Client: How does a small binder grip a site that mixes greasy strand residues with charged loops? My target is a bacterial DUF1579 domain-containing protein.

Target: MTTNRMSRLEVFIGTWNTTGEVLETEDAPATTLSATDTYRWLPGRHFMLHDVDARFGQSPTRSMEIVGYDRASRKYVARSYDDQGGTEMLEVALRGKNWTITGDVVRFKGKFSADNNQLTGLWELKGKKVGWQPWIKLRLERA

Starting minibinder: MTREEVVELARRLAERYEGAEELLRRVEEARSDEELLEAIRTAPPPSGFYFRTLVRPEVLEEFLR

Computed backbone of the complex, before any changes:
């Protein structure tokens, strides 16, 4: 009997071609983005490594994210490390086809296609005067 | 983009979204172009990341040279 909650995330494993858009706001026009998103197991399959190789317009961005299951809180946790020395810790969840990422001031809501070869979703930022505001729209296609 | 425009954009971001207060503080406190670029590059996510999509430090660096 397996107790490895991480095995539920097998759907991610592999390489994805990502397209998307940083949405227009009153402060800035829309900007395109593209990325290669690669997910692999670390040894032991207790952690999933997510390697981000992205461009926002012409600006490259590299980051890595490690996803694990925290038994004490009974939650999946993603820890990210960006190319500017920034870090973030976010809760993630997969419920059916629904993939969510949740932080204090940022969230992602997405859905896998029926064949698990596409993930489409929306990043949002928490507004001070209103609720969650659309930020980045993404589509991941399995390579 | 001028330094004043960068500061004003950070102010608008902090007024609109949660979690941009440290970004704003660092941008306002910068005393040189080098300090300003460092403040932008190292601002913590998610506000720092969003801000960098609006103000690209490699592009700003060209303007400030």
């Amino acid at each position: 009997m397996t107790t490895n909650r991480m095995s539920r995330l097998e759907v991610f494993i592999g390489t994805w071609n990502t397209t998307g858009e940083v949405l227009e706001t009153e402060d800035a026009p829309a900007t395109t983005l593209s990325a290669t998103d690669t997910y692999r197991w670390l040894p032991g399959r207790h952690f999933m490594l997510h390697d981000v190789d992205a461009r926002f317009g012409q600006s490259p961005t590299r980051s890595m994210e490690i996803v694990g299951y925290d038994r004490a809180s009974r939650k999946y946790v993603a820890r990210s490390y960006d190319d500017q020395g920034g870090t973030e810790m976010l809760e993630v969840a997969l419920r059916g086809k629904n993939w969510t990422i949740t932080g204090d001031v940022v969230r992602f809501k997405g859905k896998f296609s029926a064949d698990n070869n596409q993930l489409t979703g929306l990043w949002e930022l928490k507004g001070k005067k209103v609720g969650w505001q659309p930020w980045i729209k993404l589509r991941l296609e399995r390579a | 983009m001028t330094r004043e425009e960068v500061v004003e954009l950070a102010r608008r971001l902090a007024e609109r979204y949660e979690g941009a207060e440290e970004l704003l503080r660092r941008v306002e406190e910068a005393r040189s172009d080098e300090e300003l670029l460092e403040a932008i590059r190292t601002a913590p996510p998610p506000s720092g990341f969003y801000f960098r999509t609006l103000v690209r430090p490699e592009v700003l660096e060209e303007f400030l040279r």

Consultant: It must cover nonpolar side chains while accommodating the charges around them. Every structure and binding effect here comes from computation, not from experiment. Each trial is compared with the parent sequence, the best design so far.

Client: Take T42S/E58R. Binder T42 has no steady contact, and E58 grazes target S59.

Consultant: The model makes this far less likely to bind. S42 brushes target Q84, R58 brushes D27, A28 and P29, and binder Y17 and R56 lose contacts. The charge reversal may shift the fit, but neither mutation is isolated.

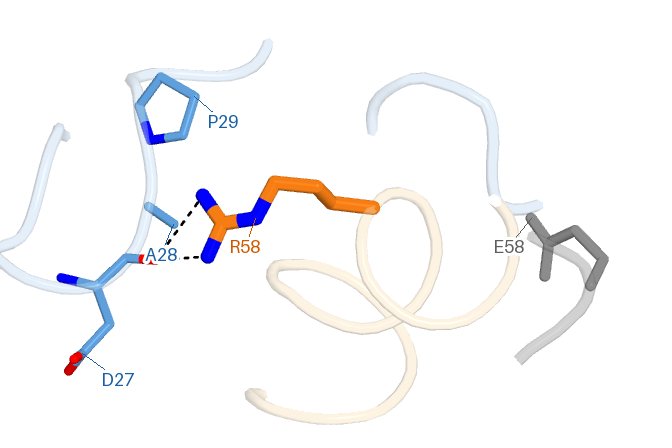
E58R near target D27, A28 and P29, with old side chains gray, new ones orange and target residues blue. The close-ups each come from a single predicted structure, whose polar contacts are dashed; the text counts only contacts that most of the models share.

Client: What about L9K/R12Y? Binder L9 rests against target D27, and R12 forms a salt bridge with it.

Consultant: Predicted binding becomes far less likely. Y12 touches D27 but cannot pair with its charge, and K9 hardly reaches it. The lost bridge may contribute.

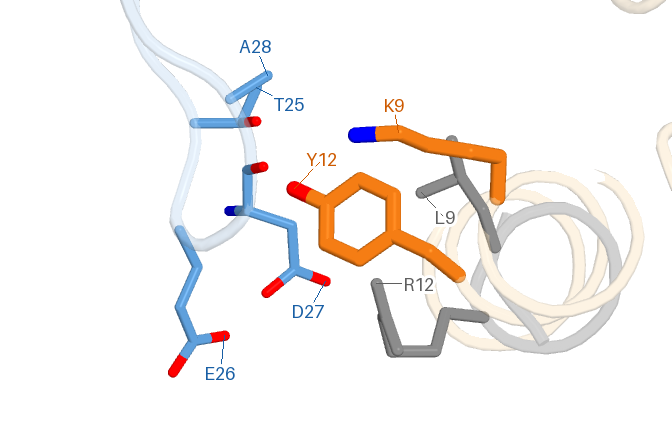
L9K/R12Y beside target E26 and D27.

Client: And P45E, where the binder's loop proline leans on target E88?

Consultant: Less likely to bind, by the model. E45 still meets E88, but brings negative charge close to both it and D82, so repulsion is the probable cause.

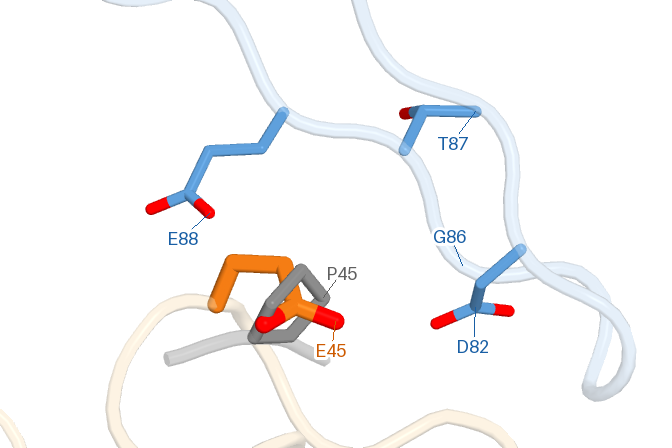
P45E with target D82 and E88.

Client: In Y17N/E21Y, binder Y17 lies against target L125 and Q133, and E21 bridges to K128.

Consultant: The model rates binding far less likely and cannot place the binder reliably. Removing an aromatic contact and a charge pair together could explain that.

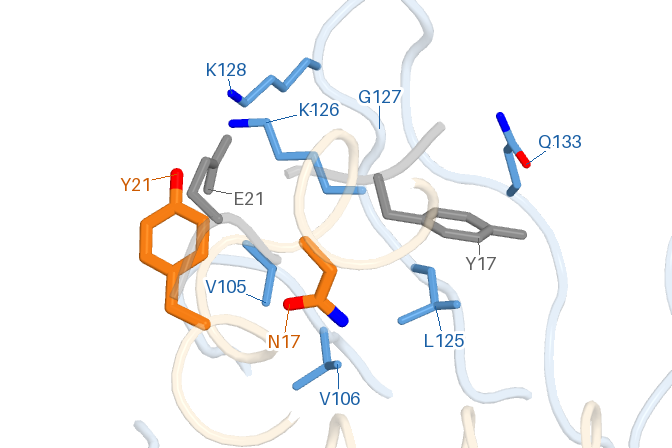
Y17N/E21Y with target L125, K128 and Q133.

Client: What does P45G do to that proline against target E88?

Consultant: It makes binding more likely in the model, and joins the parent sequence. G45 only skims E88. Binder L54 gains target A28, while the L9 contact with D27 and the R52 bridge to D82 disappear. Perhaps a flexible, uncharged residue lets the adjoining helix settle better.

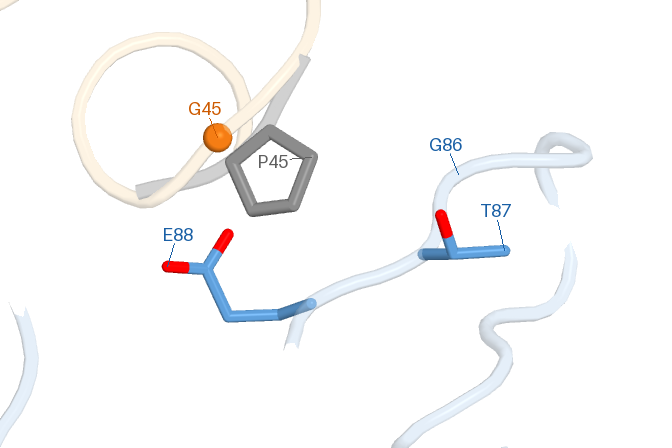
P45G near target G86, T87 and E88.

Client: Consider E21D/L54R. Binder E21 pairs with target K128, and L54 touches A28.

Consultant: This pair is predicted less likely to bind. D21 keeps the bridge, and R54 hydrogen-bonds to the backbone of target P29. That may not repay the lost nonpolar contact, though the shorter acid could also matter.

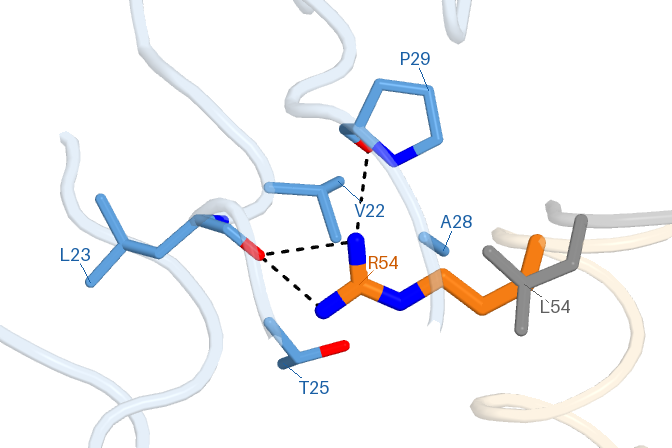
L54R by target A28 and P29.

Client: How about R41Q/Y50F? Binder R41 grazes target Q84, while Y50 covers V22, L125 and W135.

Consultant: The modelled likelihood of binding falls. Q41 still grazes Q84, and F50 keeps L125 and W135 but loses V22, which binder T53 now touches. Tyrosine's extra reach may help, although R41Q clouds the comparison.

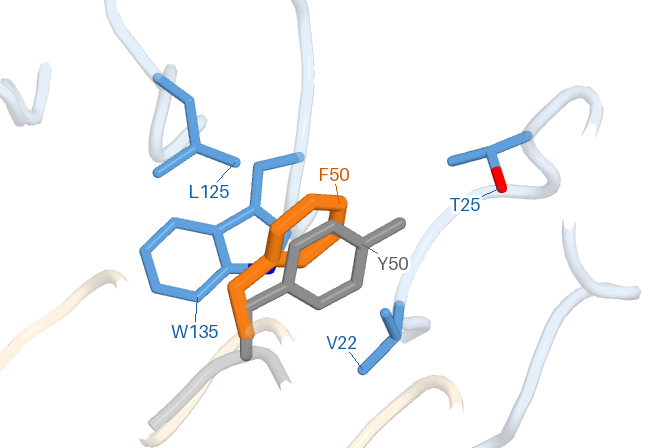
Y50F with target V22, L125 and W135.

Client: R41F/P46S changes the same arginine near target Q84, plus the binder proline sitting on V105 and V106.

Consultant: Binding is far less likely by the model, which finds no dependable arrangement. Serine plausibly suits those valines less than a rigid, nonpolar ring does, but F41 may share the blame.

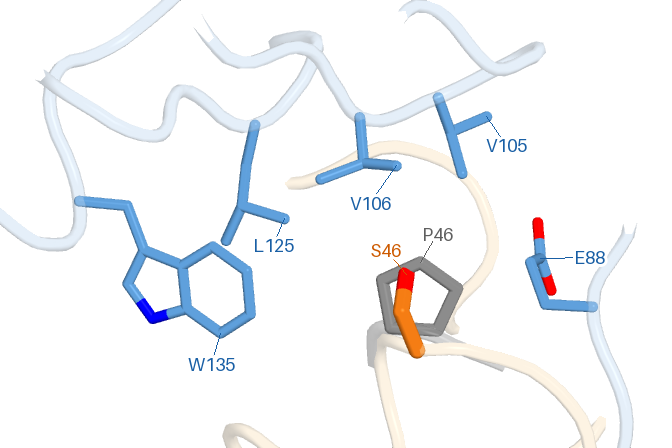
P46S laid onto the earlier design's pose, near target V105 and V106.

Client: And F49W? Binder F49 nestles against target F56 and W135.

Consultant: It comes out less likely to bind in the prediction. W49 keeps F56, adds T61 and hydrogen-bonds to D82, but leaves W135. The larger ring apparently trades away a more useful aromatic contact.

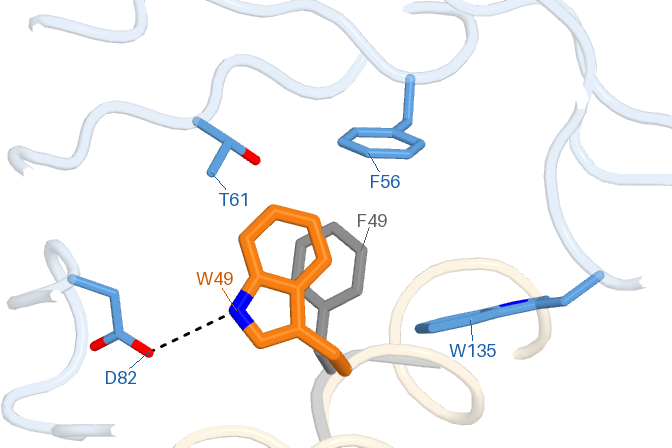
F49W among target F56, T61, D82 and W135.

Client: T53I changes a binder threonine that also meets target F56.

Consultant: The model finds this more likely to bind, so it carries forward. I53 still meets F56. Isoleucine keeps threonine's branching and replaces its hydroxyl with hydrocarbon, which probably suits the aromatic neighbour.

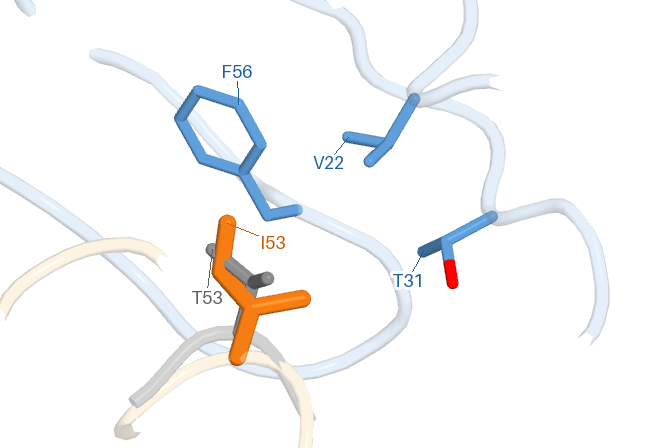
T53I with target V22, T31 and F56.

Client: What of Y50A, at the binder tyrosine spanning target V22, L125 and W135?

Consultant: Its computed chance of binding drops. A50 retains only W135, and although binder I53 picks up V22, P46 loses its own contact with W135. Alanine seems too small to cover this patch.

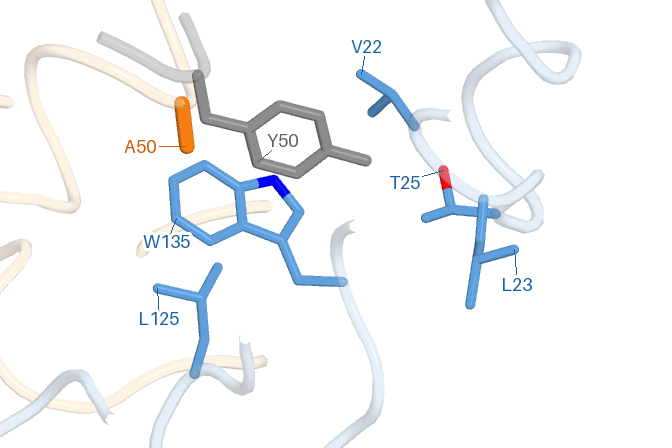
Y50A facing target V22, L125 and W135.

Client: Then R56S, where the binder's loop arginine hydrogen-bonds to target Q58?

Consultant: It is about as likely to bind as before, by the model, and the parent sequence stays. S56 makes no lasting contact, suggesting that this hydrogen bond is dispensable.

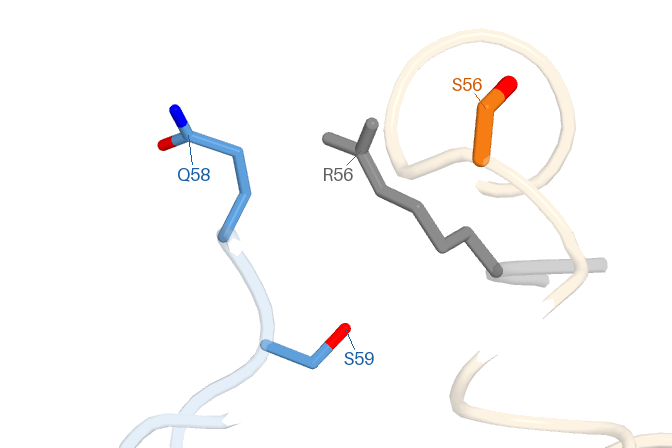
R56S near target Q58 and S59.

Client: In L13M/L54I, binder L13 has no steady target contact, and L54 rests on target A28.

Consultant: Predicted binding grows more likely, and both mutations enter the parent sequence. M13 still makes no regular contact, and I54 stays on A28. The contacts don't explain the gain, and neither mutation can take sole credit.

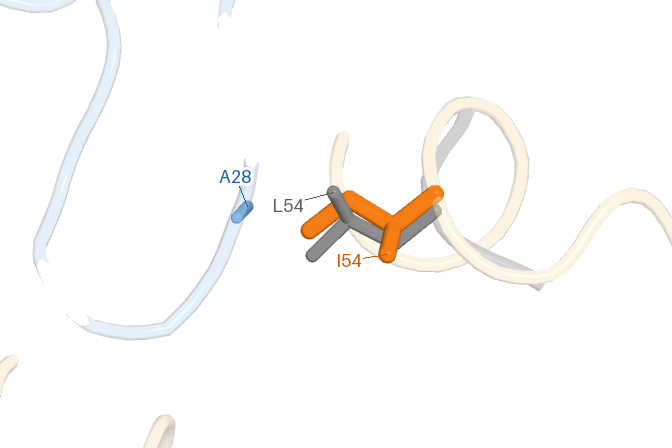
L54I beside target A28.

Client: What about R56L? The binder arginine both lies against target Q58 and hydrogen-bonds to it.

Consultant: The model judges it less likely to bind. L56 loses Q58, while binder L9 regains D27. Serine also lacked Q58 without a penalty, so the trouble may be a greasy side chain left without a partner.

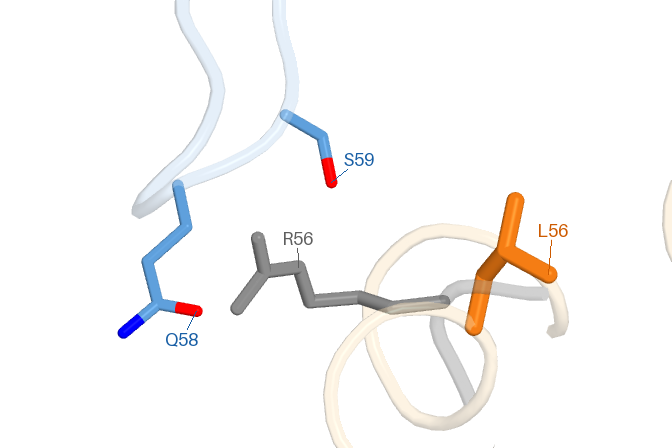
R56L near target Q58 and S59.

Client: Take A14Q/Y17E. Binder A14 makes a backbone hydrogen bond to target K128, and Y17 contacts L125 and Q133.

Consultant: Far less likely to bind, according to the model. Q14 preserves the hydrogen bond, but E17 merely brushes the stretch from L125 to K128. As with Y17N/E21Y, losing the ring looks costly, though neither trial isolates it.

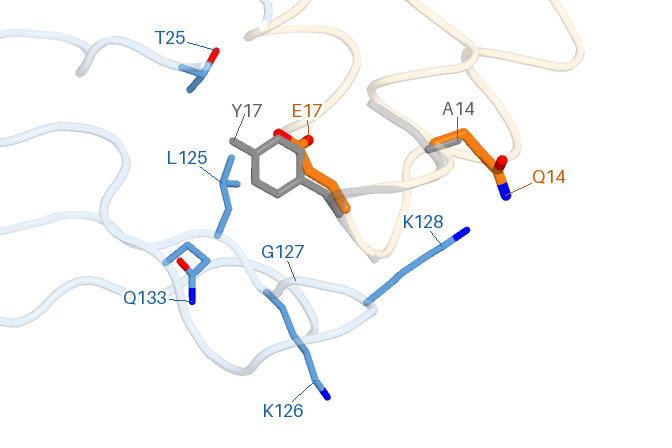
A14Q/Y17E along target L125 to K128 and Q133.

Client: And S47V/L64R? Neither binder residue touches the target steadily.

Consultant: The predicted likelihood of binding is essentially unchanged, so neither is kept. Both positions remain off the interface. Elsewhere, binder M13 gains D27 and R41 gains Q84, while R12 loses D27 and Y50 loses L125. These shifts may offset one another.

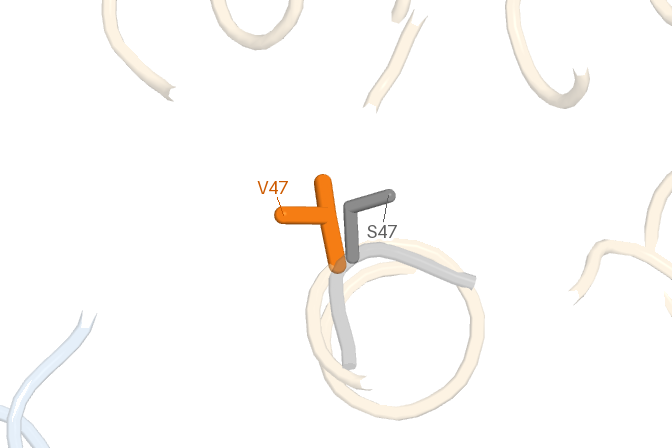
S47V, with no target residue close enough to draw.

Client: Which design comes out best?

Consultant: The one carrying L13M/P45G/T53I/L54I. The model finds it far more likely to bind than the start, and is confident of its interface.

Final sequence: MTREEVVELARRMAERYEGAEELLRRVEEARSDEELLEAIRTAPGPSGFYFRIIVRPEVLEEFLR

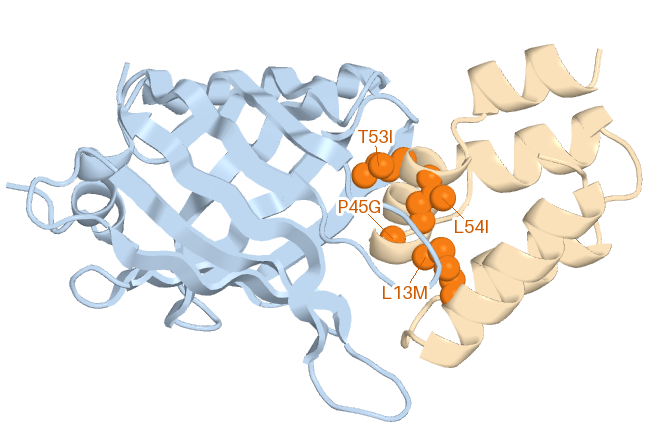
The final complex, target pale blue and binder pale orange, with side chains that differ from the start as orange spheres.

Client: So what does this target want from a binder?

Consultant: The predictions favor a fitted nonpolar face on the binder's fourth helix. P46 lies on target V105 and V106, F49 against F56 and W135, and Y50 across V22, L125 and W135. I53 meets T31 and F56, and I54 meets A28. Just before that helix, glycine is preferred at 45.

They also favor keeping the binder's aromatic Y17 against target L125 and Q133, with complementary charges nearby: R12 and R16 for the E26 and D27 loop, and E21 for K128. Binder A14, R16 and E18 add backbone hydrogen bonds to K126 and K128. Support for these side chains comes from contacts and paired mutations, so it is less direct.

On the binder, the predictions argue against an acid at 45, tryptophan at 49, alanine at 50 and leucine at 56, and more tentatively against replacing the rings at 17 and 46 with smaller polar residues.